Reshaping a nanobody against XisI

An aspartate on a loop of XisI, a protein from Bacteroidota, stood out at this binding site: four residues of the starting nanobody formed hydrogen bonds to it. All structures and binding effects described here came from calculation rather than experiment.

Target sequence: MEKIKQYQQIIASTLKEYATSNVPGMEDEVLLDFENNHFQLVTVGWNDGKYLFLPLFHLDIKPDGKIWLMVNNTDVRIAEVLVTKGVPRMDIVLGFQPQAIREYSDYAAA

Starting nanobody: QVQLVESGGGLVQAGGSLRLSCAASGSDFDYIAMGWYRQAPGKQRELVAAITRKGNTNYADSVKGRFTISRDNAKNTVYLQMNSLKPGDTAVYYCNLLAFEDGRRYAYWGQGTQVTVSS

In silico complex, binder last:
């Protein structure tokens, strides 16, 4: 199995695990673009008359096969979840951080 | 920062009733929903019921017509009235709170309360 295809399945299953679709008026939508390697979990809808649109997670797989975490607007440590599912730390980049900060993390800088 | 305390579980005969309570304590916050999930041994946690701040509700199909979720707005407390209980309702019941704060969604969970329905 190709590494990129393995990471696609890990990301898709992870996003589905964290989607909730049970809040009245709201939906957690899993958006999977396997052709271009863009993956998102978004919550959207009307909560008690207030419109809410919030990307919860956004991940890209880059051509070199590394996973870039571009958005995490949750209290879930999703990079560590990916590690527990078999993604090496050096294949994960915290893309929401400036490159200088990434050099001090347990994940890849690029 | 948010603590959820469940109560009201126990042993009940099939056809009986129980009422679960979940009190949220901590700082006042803007939450999306509170609700109840359950997990039987060897099974995944599943939604039972959810309620929003204004009282909009959602129920799992397996409990519709038997369970009613309600909320005391003054106390940040939700209740689950469980009627016509069946042995298949046996599980640990967990309170859940989804909050929105500083552009992020937080999920808080209680420690759970056991509900056992005997035949």
């Amino acid at each position: 199995m190709e590494k990129i295809k393995q990471y696609q399945q890990i990301i898709a299953s992870t996003l589905k695990e964290y989607a909730t679709s049970n809040v009245p008026g709201m939906e957690d939508e899993v958006l999977l673009d396997f052709e271009n390697n863009h993956f998102q979990l978004v919550t959207v809808g009307w909560n008690d008359g207030k419109y809410l649109f919030l990307p919860l997670f956004h991940l890209d797989i880059k051509p070199d096969g590394k996973i870039w975490l571009m958005v995490n607007n949750t209290d879930v440590r999703i990079a560590e979840v990916l590690v527990t599912k078999g993604v090496p730390r050096m294949d994960i980049v915290l893309g929401f951080q400036p490159q200088a900060i990434r050099e001090y993390s347990d994940y890849a800088a690029a | 920062q948010v603590q959820l305390v469940e109560s009201g579980g126990g042993l009940v005969q099939a056809g009986g009733s129980l009422r679960l309570s979940c009190a949220a304590s901590g700082s006042d916050f803007d939450y999306i929903a509170m609700g109840w999930y359950r997990q039987a041994p060897g099974k995944q946690r599943e939604l039972v019921a959810a309620i929003t701040r204004k009282g909009n509700t959602n129920y799992a199909d397996s409990v519709k017509g038997r369970f009613t979720i309600s909320r005391d707005n003054a106390k940040n407390t939700v209740y689950l009235q469980m009627n016509s209980l069946k042995p298949g309702d046996t599980a640990v019941y967990y309170c859940n709170l989804l909050a929105f704060e500083d552009g992020r969604r937080y999920a808080y969970w209680g420690q759970g309360t056991q509900v056992t329905v005997s035949s």

Numbering runs sequentially along each chain, without an antibody scheme. The aspartate was the target's D48, held by the nanobody's second binding loop, CDR2. CDR1, CDR2 and the framework shared a target loop formed by N22, V23 and P24, while CDR3 lay against the target's L52, L54, L56 and N73 to D75. Each variant was made from, and compared with, the best design so far, called the reference. Residues belong to the nanobody unless marked as the target's.

1. In A50T+R53L+N56D+R104Q, the mutations spanned CDR2 and CDR3. A50 had grazed target N22, the R53 backbone and N56 had hydrogen-bonded to target D48, and R104 had contacted target N73 and T74. Predicted binding was greatly reduced, and no reliable complex emerged. An aspartate at 56 may have repelled target D48, though its effect was not isolated.

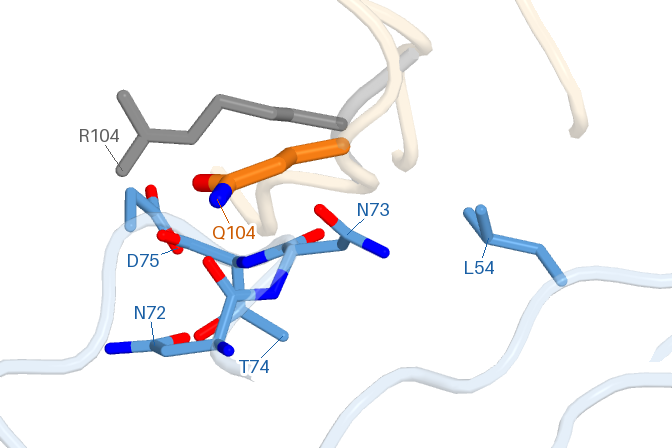
R104Q overlaid on the reference pose near target N73 and T74, with the old side chain gray, the new one orange and target residues blue. Each close-up shows one of several predicted models, with close polar atoms joined by dashes; only those that persist from model to model count as bonds in the text.

2. L98G+G103S+R104E+Y106Q changed only CDR3. L98 had brushed target V23, and G103 target L54 and N73; R104 and Y106 had rested along target N73 to D75. Computed binding went down sharply, leaving no trustworthy pose. Reversing the charge at 104 near target D75 was one possible cause, and altering the loop's shape another.

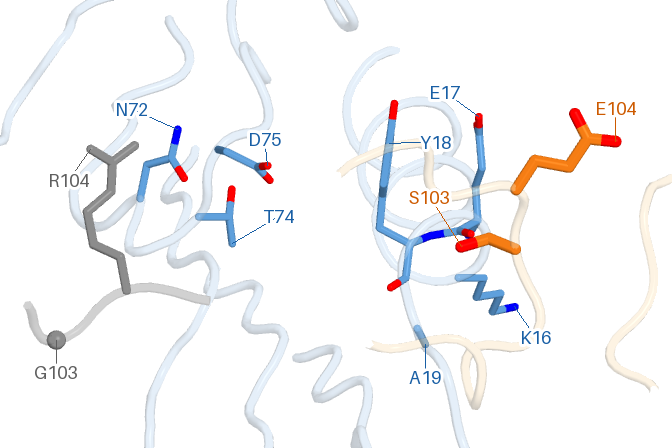
R104E+G103S overlaid on the reference pose, with target Y18, T74 and D75.

3. K54Y+G103D replaced a lysine that lay against target D48, bonding to it through the backbone, and the glycine beside target L54 and N73. The pair was predicted to weaken binding greatly. The nanobody could not be placed with confidence, so the contacts could not show which mutation mattered.

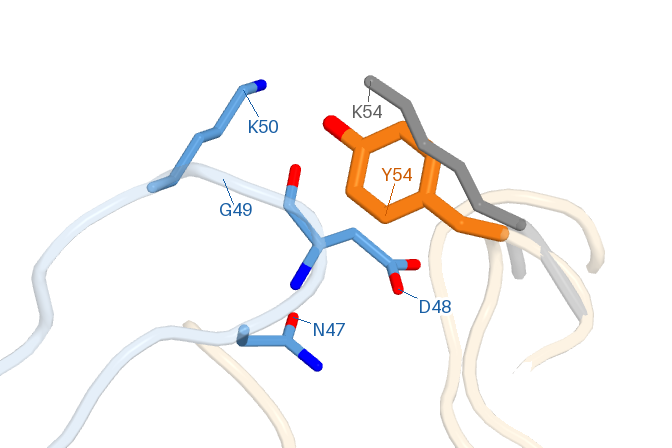
K54Y overlaid on the reference pose beside target N47 and D48.

4. G103Y changed only that glycine, with its faint contacts to target L54 and N73. Predicted binding was again greatly reduced, with no dependable pose. This position probably needed either glycine's small size or the unusual backbone angles it permits. Losing it may also have contributed in variants 2 and 3.

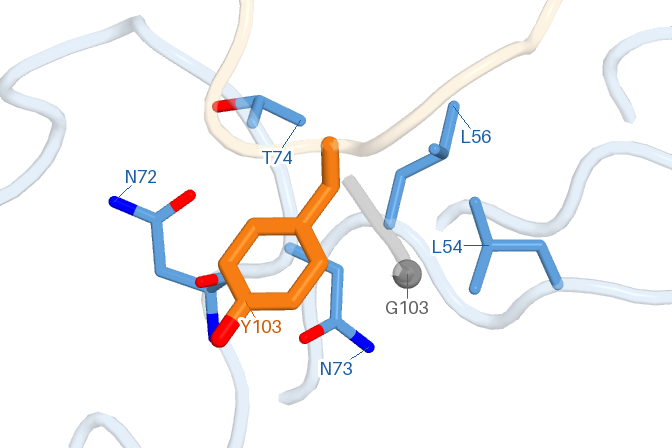
G103Y overlaid on the reference pose near target L54 and N73.

5. I32L+T52R altered I32, which touched target V23 and N47, and T52, which sat against target P24 and hydrogen-bonded to target D48. The variant was predicted to bind more weakly. L32 packed against target V23 and N47, and R52 bonded to target P24 and N47, but positions 52, 53, 54 and 56 all lost their hydrogen bonds to target D48. The long arginine probably displaced that network.

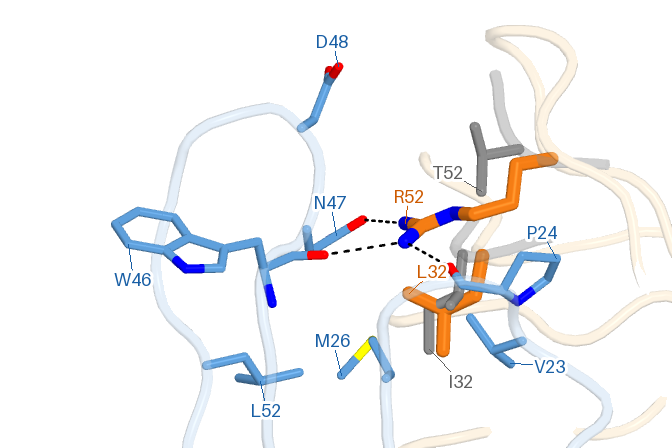
I32L+T52R with target V23, P24, N47 and D48.

6. K54L+T57A+D102S+A107Y came next. The K54 and A107 backbones had bonded to target D48 and D75 respectively, T57 had skimmed target P24, and D102 had no steady partner. Computed binding went down. Both backbone bonds survived, but I32 lost its bond to target N47 and A33 its contact with target V23, suggesting a shift in how CDR1 sat.

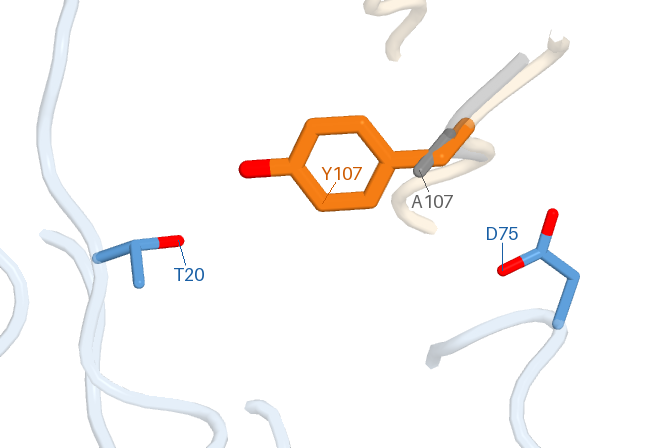
A107Y with target T20 and D75.

7. A50I enlarged a CDR2 alanine that scarcely reached target N22. Predicted binding was improved, and this variant became the reference. I50 packed against both N22 and V23 of the target, so the branched nonpolar side chain probably filled space that alanine had left empty.

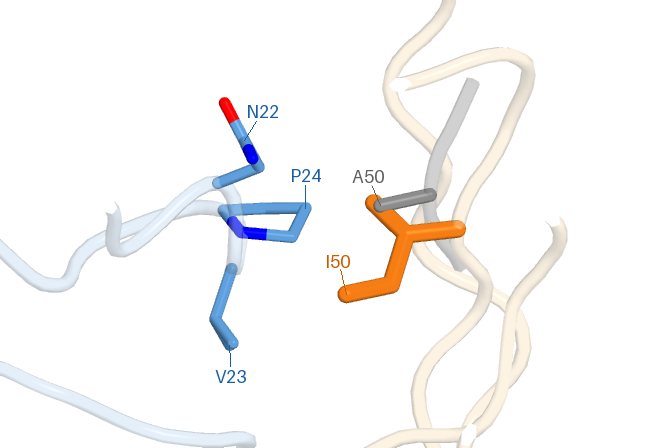
A50I with target N22, V23 and P24.

8. Y106H exchanged the CDR3 ring resting on target D75. Predicted binding was essentially unchanged, and the reference stayed. Histidine kept the contact, while R104 gained a hydrogen bond to the backbone of target N72. A smaller ring apparently served about as well.

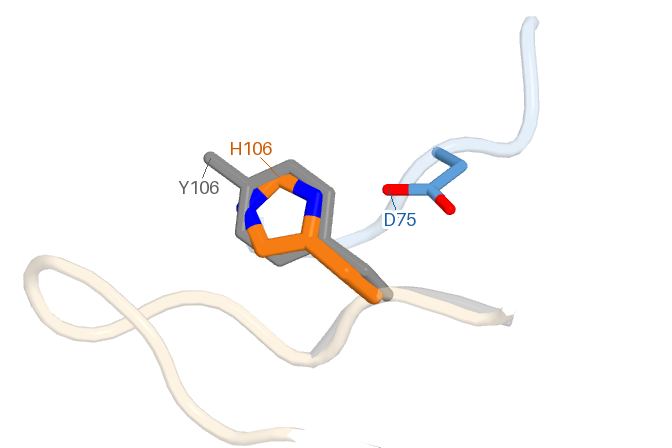
Y106H beside target D75.

9. N56G removed a side chain that touched target P24 and hydrogen-bonded to target D48. Computed binding held about level, and the mutation was not kept. Glycine only grazed target P24 and made no bond to target D48, suggesting that this member of the network was dispensable.

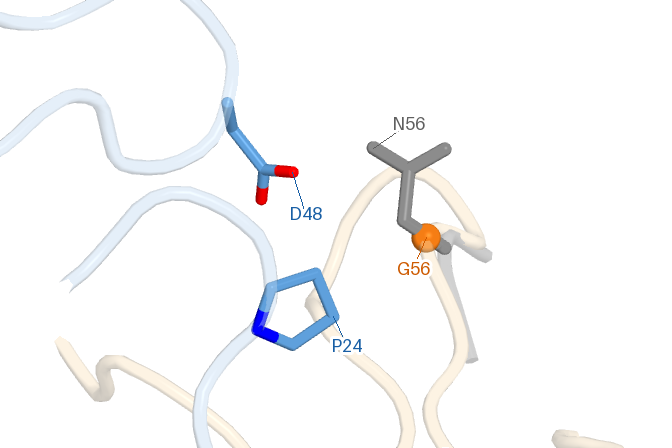
N56G with target P24 and D48.

10. K54R+F100P changed the lysine at target D48 and the CDR3 phenylalanine covering target L52 and L54. The combination was expected to hurt binding badly, and it yielded no convincing complex. Since arginine preserves lysine's charge, the likelier cause was proline, which restricts the backbone.

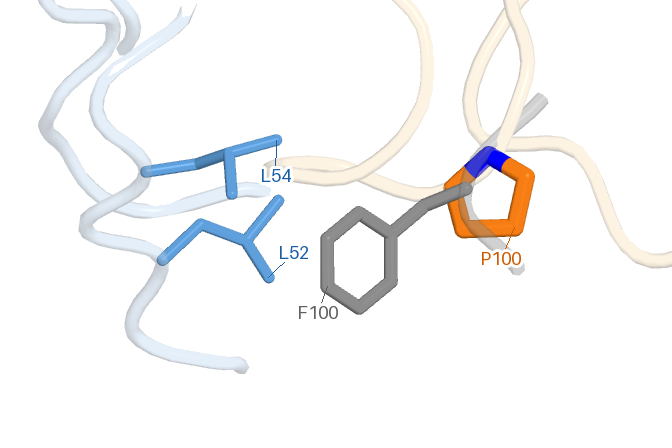
F100P overlaid on the reference pose beside target L52 and L54.

11. R105K+A107R altered two CDR3 residues. R105 had formed a salt bridge with target D28, lain on target L56 and paired backbones with target N73; the A107 backbone had bonded to target D75. Predicted binding was about the same, so the reference stood. K105 lost the salt bridge but kept the other contacts and added a backbone bond to target D75. R107 retained its backbone bond, and F100 reached target T43. The gains may have offset the loss.

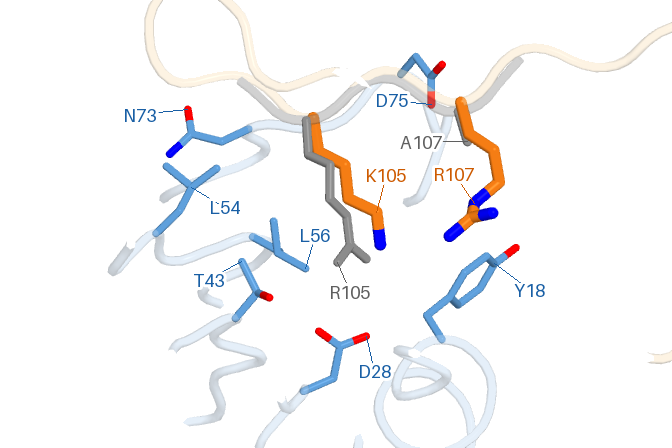
R105K+A107R with target D28, L56, N73 and D75.

12. R53Q+N56Y+G103N+R104H replaced two CDR2 partners of target D48 and two CDR3 residues beside target N73. Computed binding went down steeply, with no credible pose. Losing G103 could have sufficed, judging from variant 4, although the other mutations may have contributed.

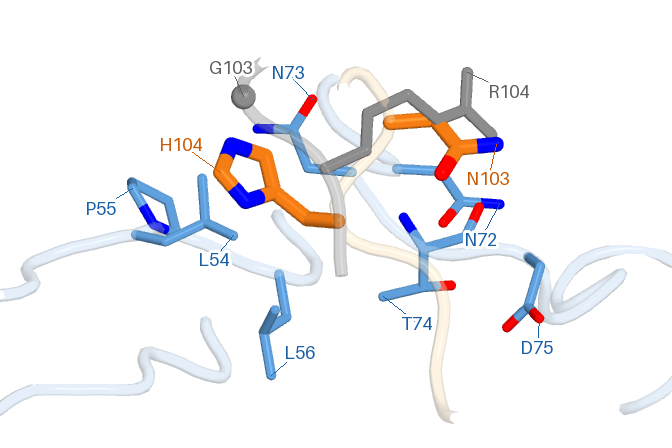
G103N+R104H overlaid on the reference pose near target L54, N73 and T74.

13. L98I+F100L swapped nonpolar residues in CDR3, where L98 had brushed target V23 and F100 had covered target L52 and L54. The pair was predicted to strengthen binding and joined A50I in the reference. I98 still only grazed target V23, and L100 kept just the contact with target L52, so the contacts did not explain the gain.

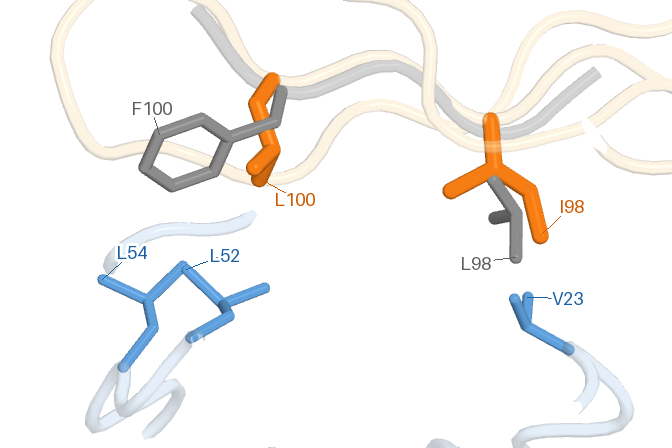
L98I+F100L with target V23, L52 and L54.

14. I32F+A33F+R53E+T57Y introduced three rings and an acid. I32 had contacted target N47, A33 target V23, and the R53 backbone target D48, while T57 had skimmed target P24. The variant was predicted to bind far more weakly and had no reliable placement. Crowding around CDR1 or repulsion between E53 and target D48 could have been responsible.

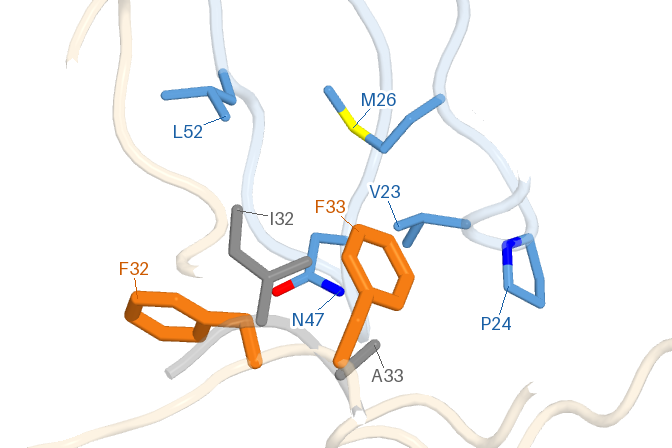
I32F+A33F overlaid on the reference pose near target V23 and N47.

15. I32D+T52S+N56S+R105W involved all three loops. I32 had met target N47, T52 and N56 had bridged target P24 and D48, and R105 had engaged target D28, L56 and N73. Predicted binding was severely reduced, and the pose was uncertain. A charge at 32 or a bulky ring at 105 may have fitted poorly, but neither was tested alone.

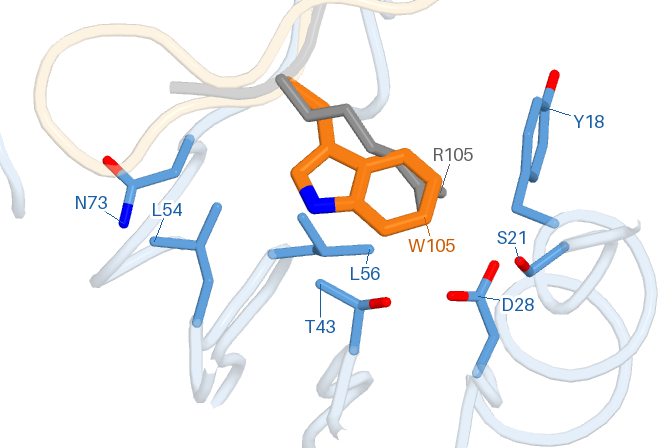
R105W overlaid on the reference pose near target D28, L56 and N73.

16. Y31D+I32L+N56S+E101R changed two residues without steady contacts, Y31 and E101, along with I32 at target N47 and N56 at target P24 and D48. Computed binding went up, and all four mutations entered the reference. L32 preserved the contacts with target N47, and S56 stayed on target P24 without bonding to target D48. Elsewhere, I98 settled against target V23 and R105 gained a backbone bond to target D75. The loops may have seated better, though no single mutation could be credited.

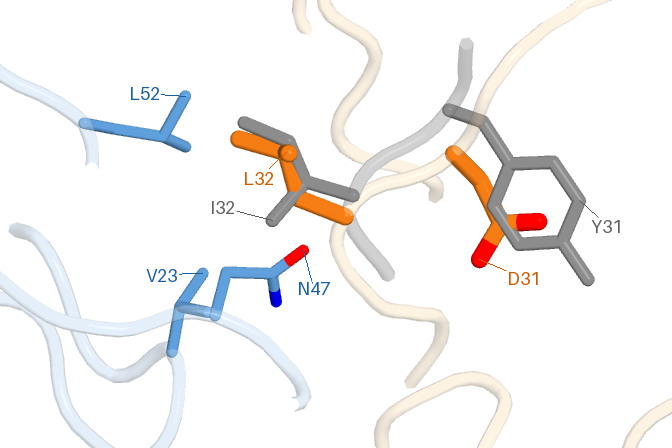
Y31D+I32L with target V23, N47 and L52.

17. T52M+T57I+N58M+Y106K replaced T52 and N58, which hydrogen-bonded to target D48 and the target N22 backbone respectively, plus T57 near target P24 and Y106 on target D75. The set was expected to hurt binding substantially. Both methionines touched target P24 but lacked the old hydrogen bonds, while K106 stayed on target D75. Despite some new contacts, I50 left target V23, S56 left target P24, and R105 lost its bond to target D75. Removing the polar anchors at 52 and 58 plausibly unsettled the interface.

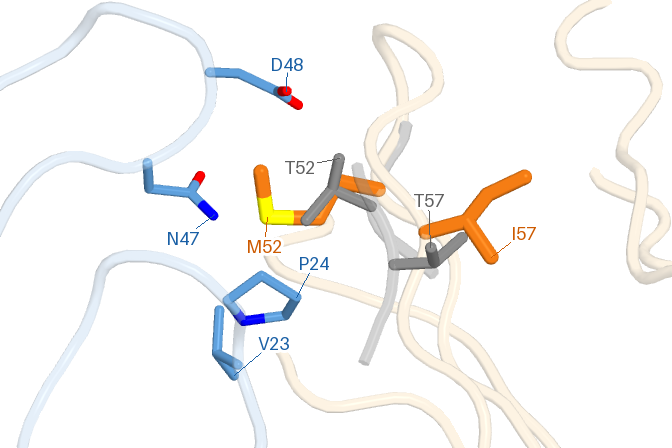
T52M+T57I with target P24, N47 and D48.

18. L32G+R53L+S56D+T57Y altered L32 at target N47, R53 at target D48, and S56 and T57 beside target P24. Computed binding went far down, and no clear pose was found. R53L and an aspartate at 56 had also appeared in variant 1, so a more negative CDR2 may have been unsuited to target D48. Glycine at 32 also removed a packing side chain.

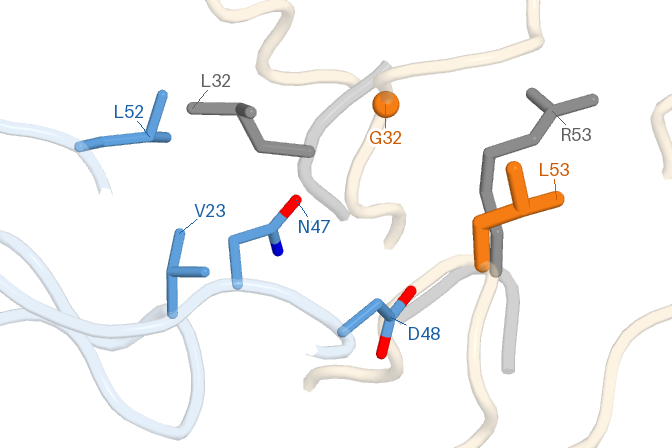
L32G+R53L overlaid on the reference pose near target N47 and D48.

19. S56L replaced the serine lying against target P24. Predicted binding was effectively unchanged, and serine was retained. Leucine made the same contact, suggesting that its extra nonpolar bulk added little here.

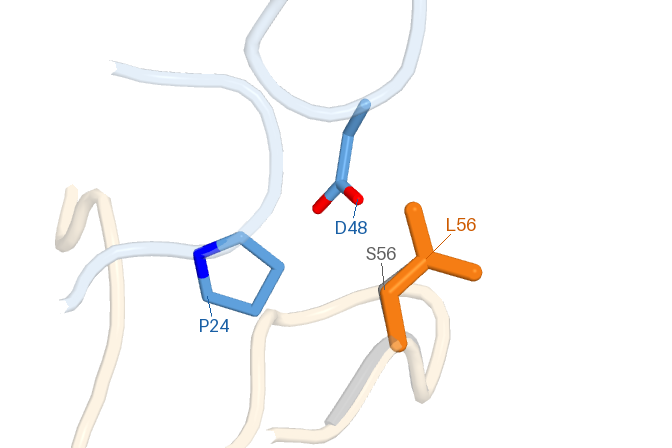
S56L with target P24 and D48.

The best design overall was variant 16, carrying Y31D+I32L+A50I+N56S+L98I+F100L+E101R relative to the start. It was predicted to bind far more tightly than the starting nanobody, and its interface was modelled with confidence.

Final nanobody: QVQLVESGGGLVQAGGSLRLSCAASGSDFDDLAMGWYRQAPGKQRELVAIITRKGSTNYADSVKGRFTISRDNAKNTVYLQMNSLKPGDTAVYYCNLIALRDGRRYAYWGQGTQVTVSS

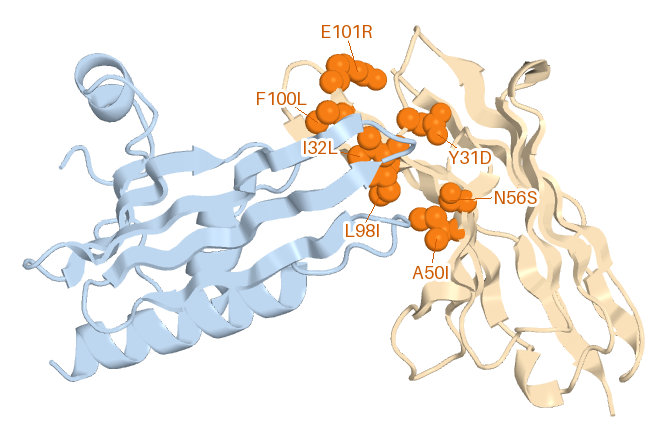
The final complex, with the target pale blue, the nanobody pale orange and side chains that differ from the start as orange spheres.

Taken together, the predictions favored a binder that enclosed the target's N22 to P24 loop with small or medium nonpolar side chains: A33, L47, I50 and I98, supported by hydrogen bonds from Y37 and N58 to target N22. A50I was the only gain traced to one mutation. At target N47 and D48, they favored leucine or isoleucine at 32, a compact hydrogen-bonding threonine at 52, and undisturbed backbone bonds from 53 and 54. Position 56 was permissive, accepting asparagine, glycine, serine or leucine.

In CDR3, the predictions favored glycine at 103 and close contact between residues 104 to 107 and target N73 to D75, including several backbone hydrogen bonds. A long, positive side chain suited 105, near target D28 and L56, and either tyrosine or histidine suited 106. R104 was only ever replaced in combinations, all with large predicted losses. The clearest thing to avoid was replacing G103. On the less certain evidence of combined mutations, the predictions also disfavored long side chains at 52, acids at 53 or 56, proline at 100, and large rings at 32, 33 or 105.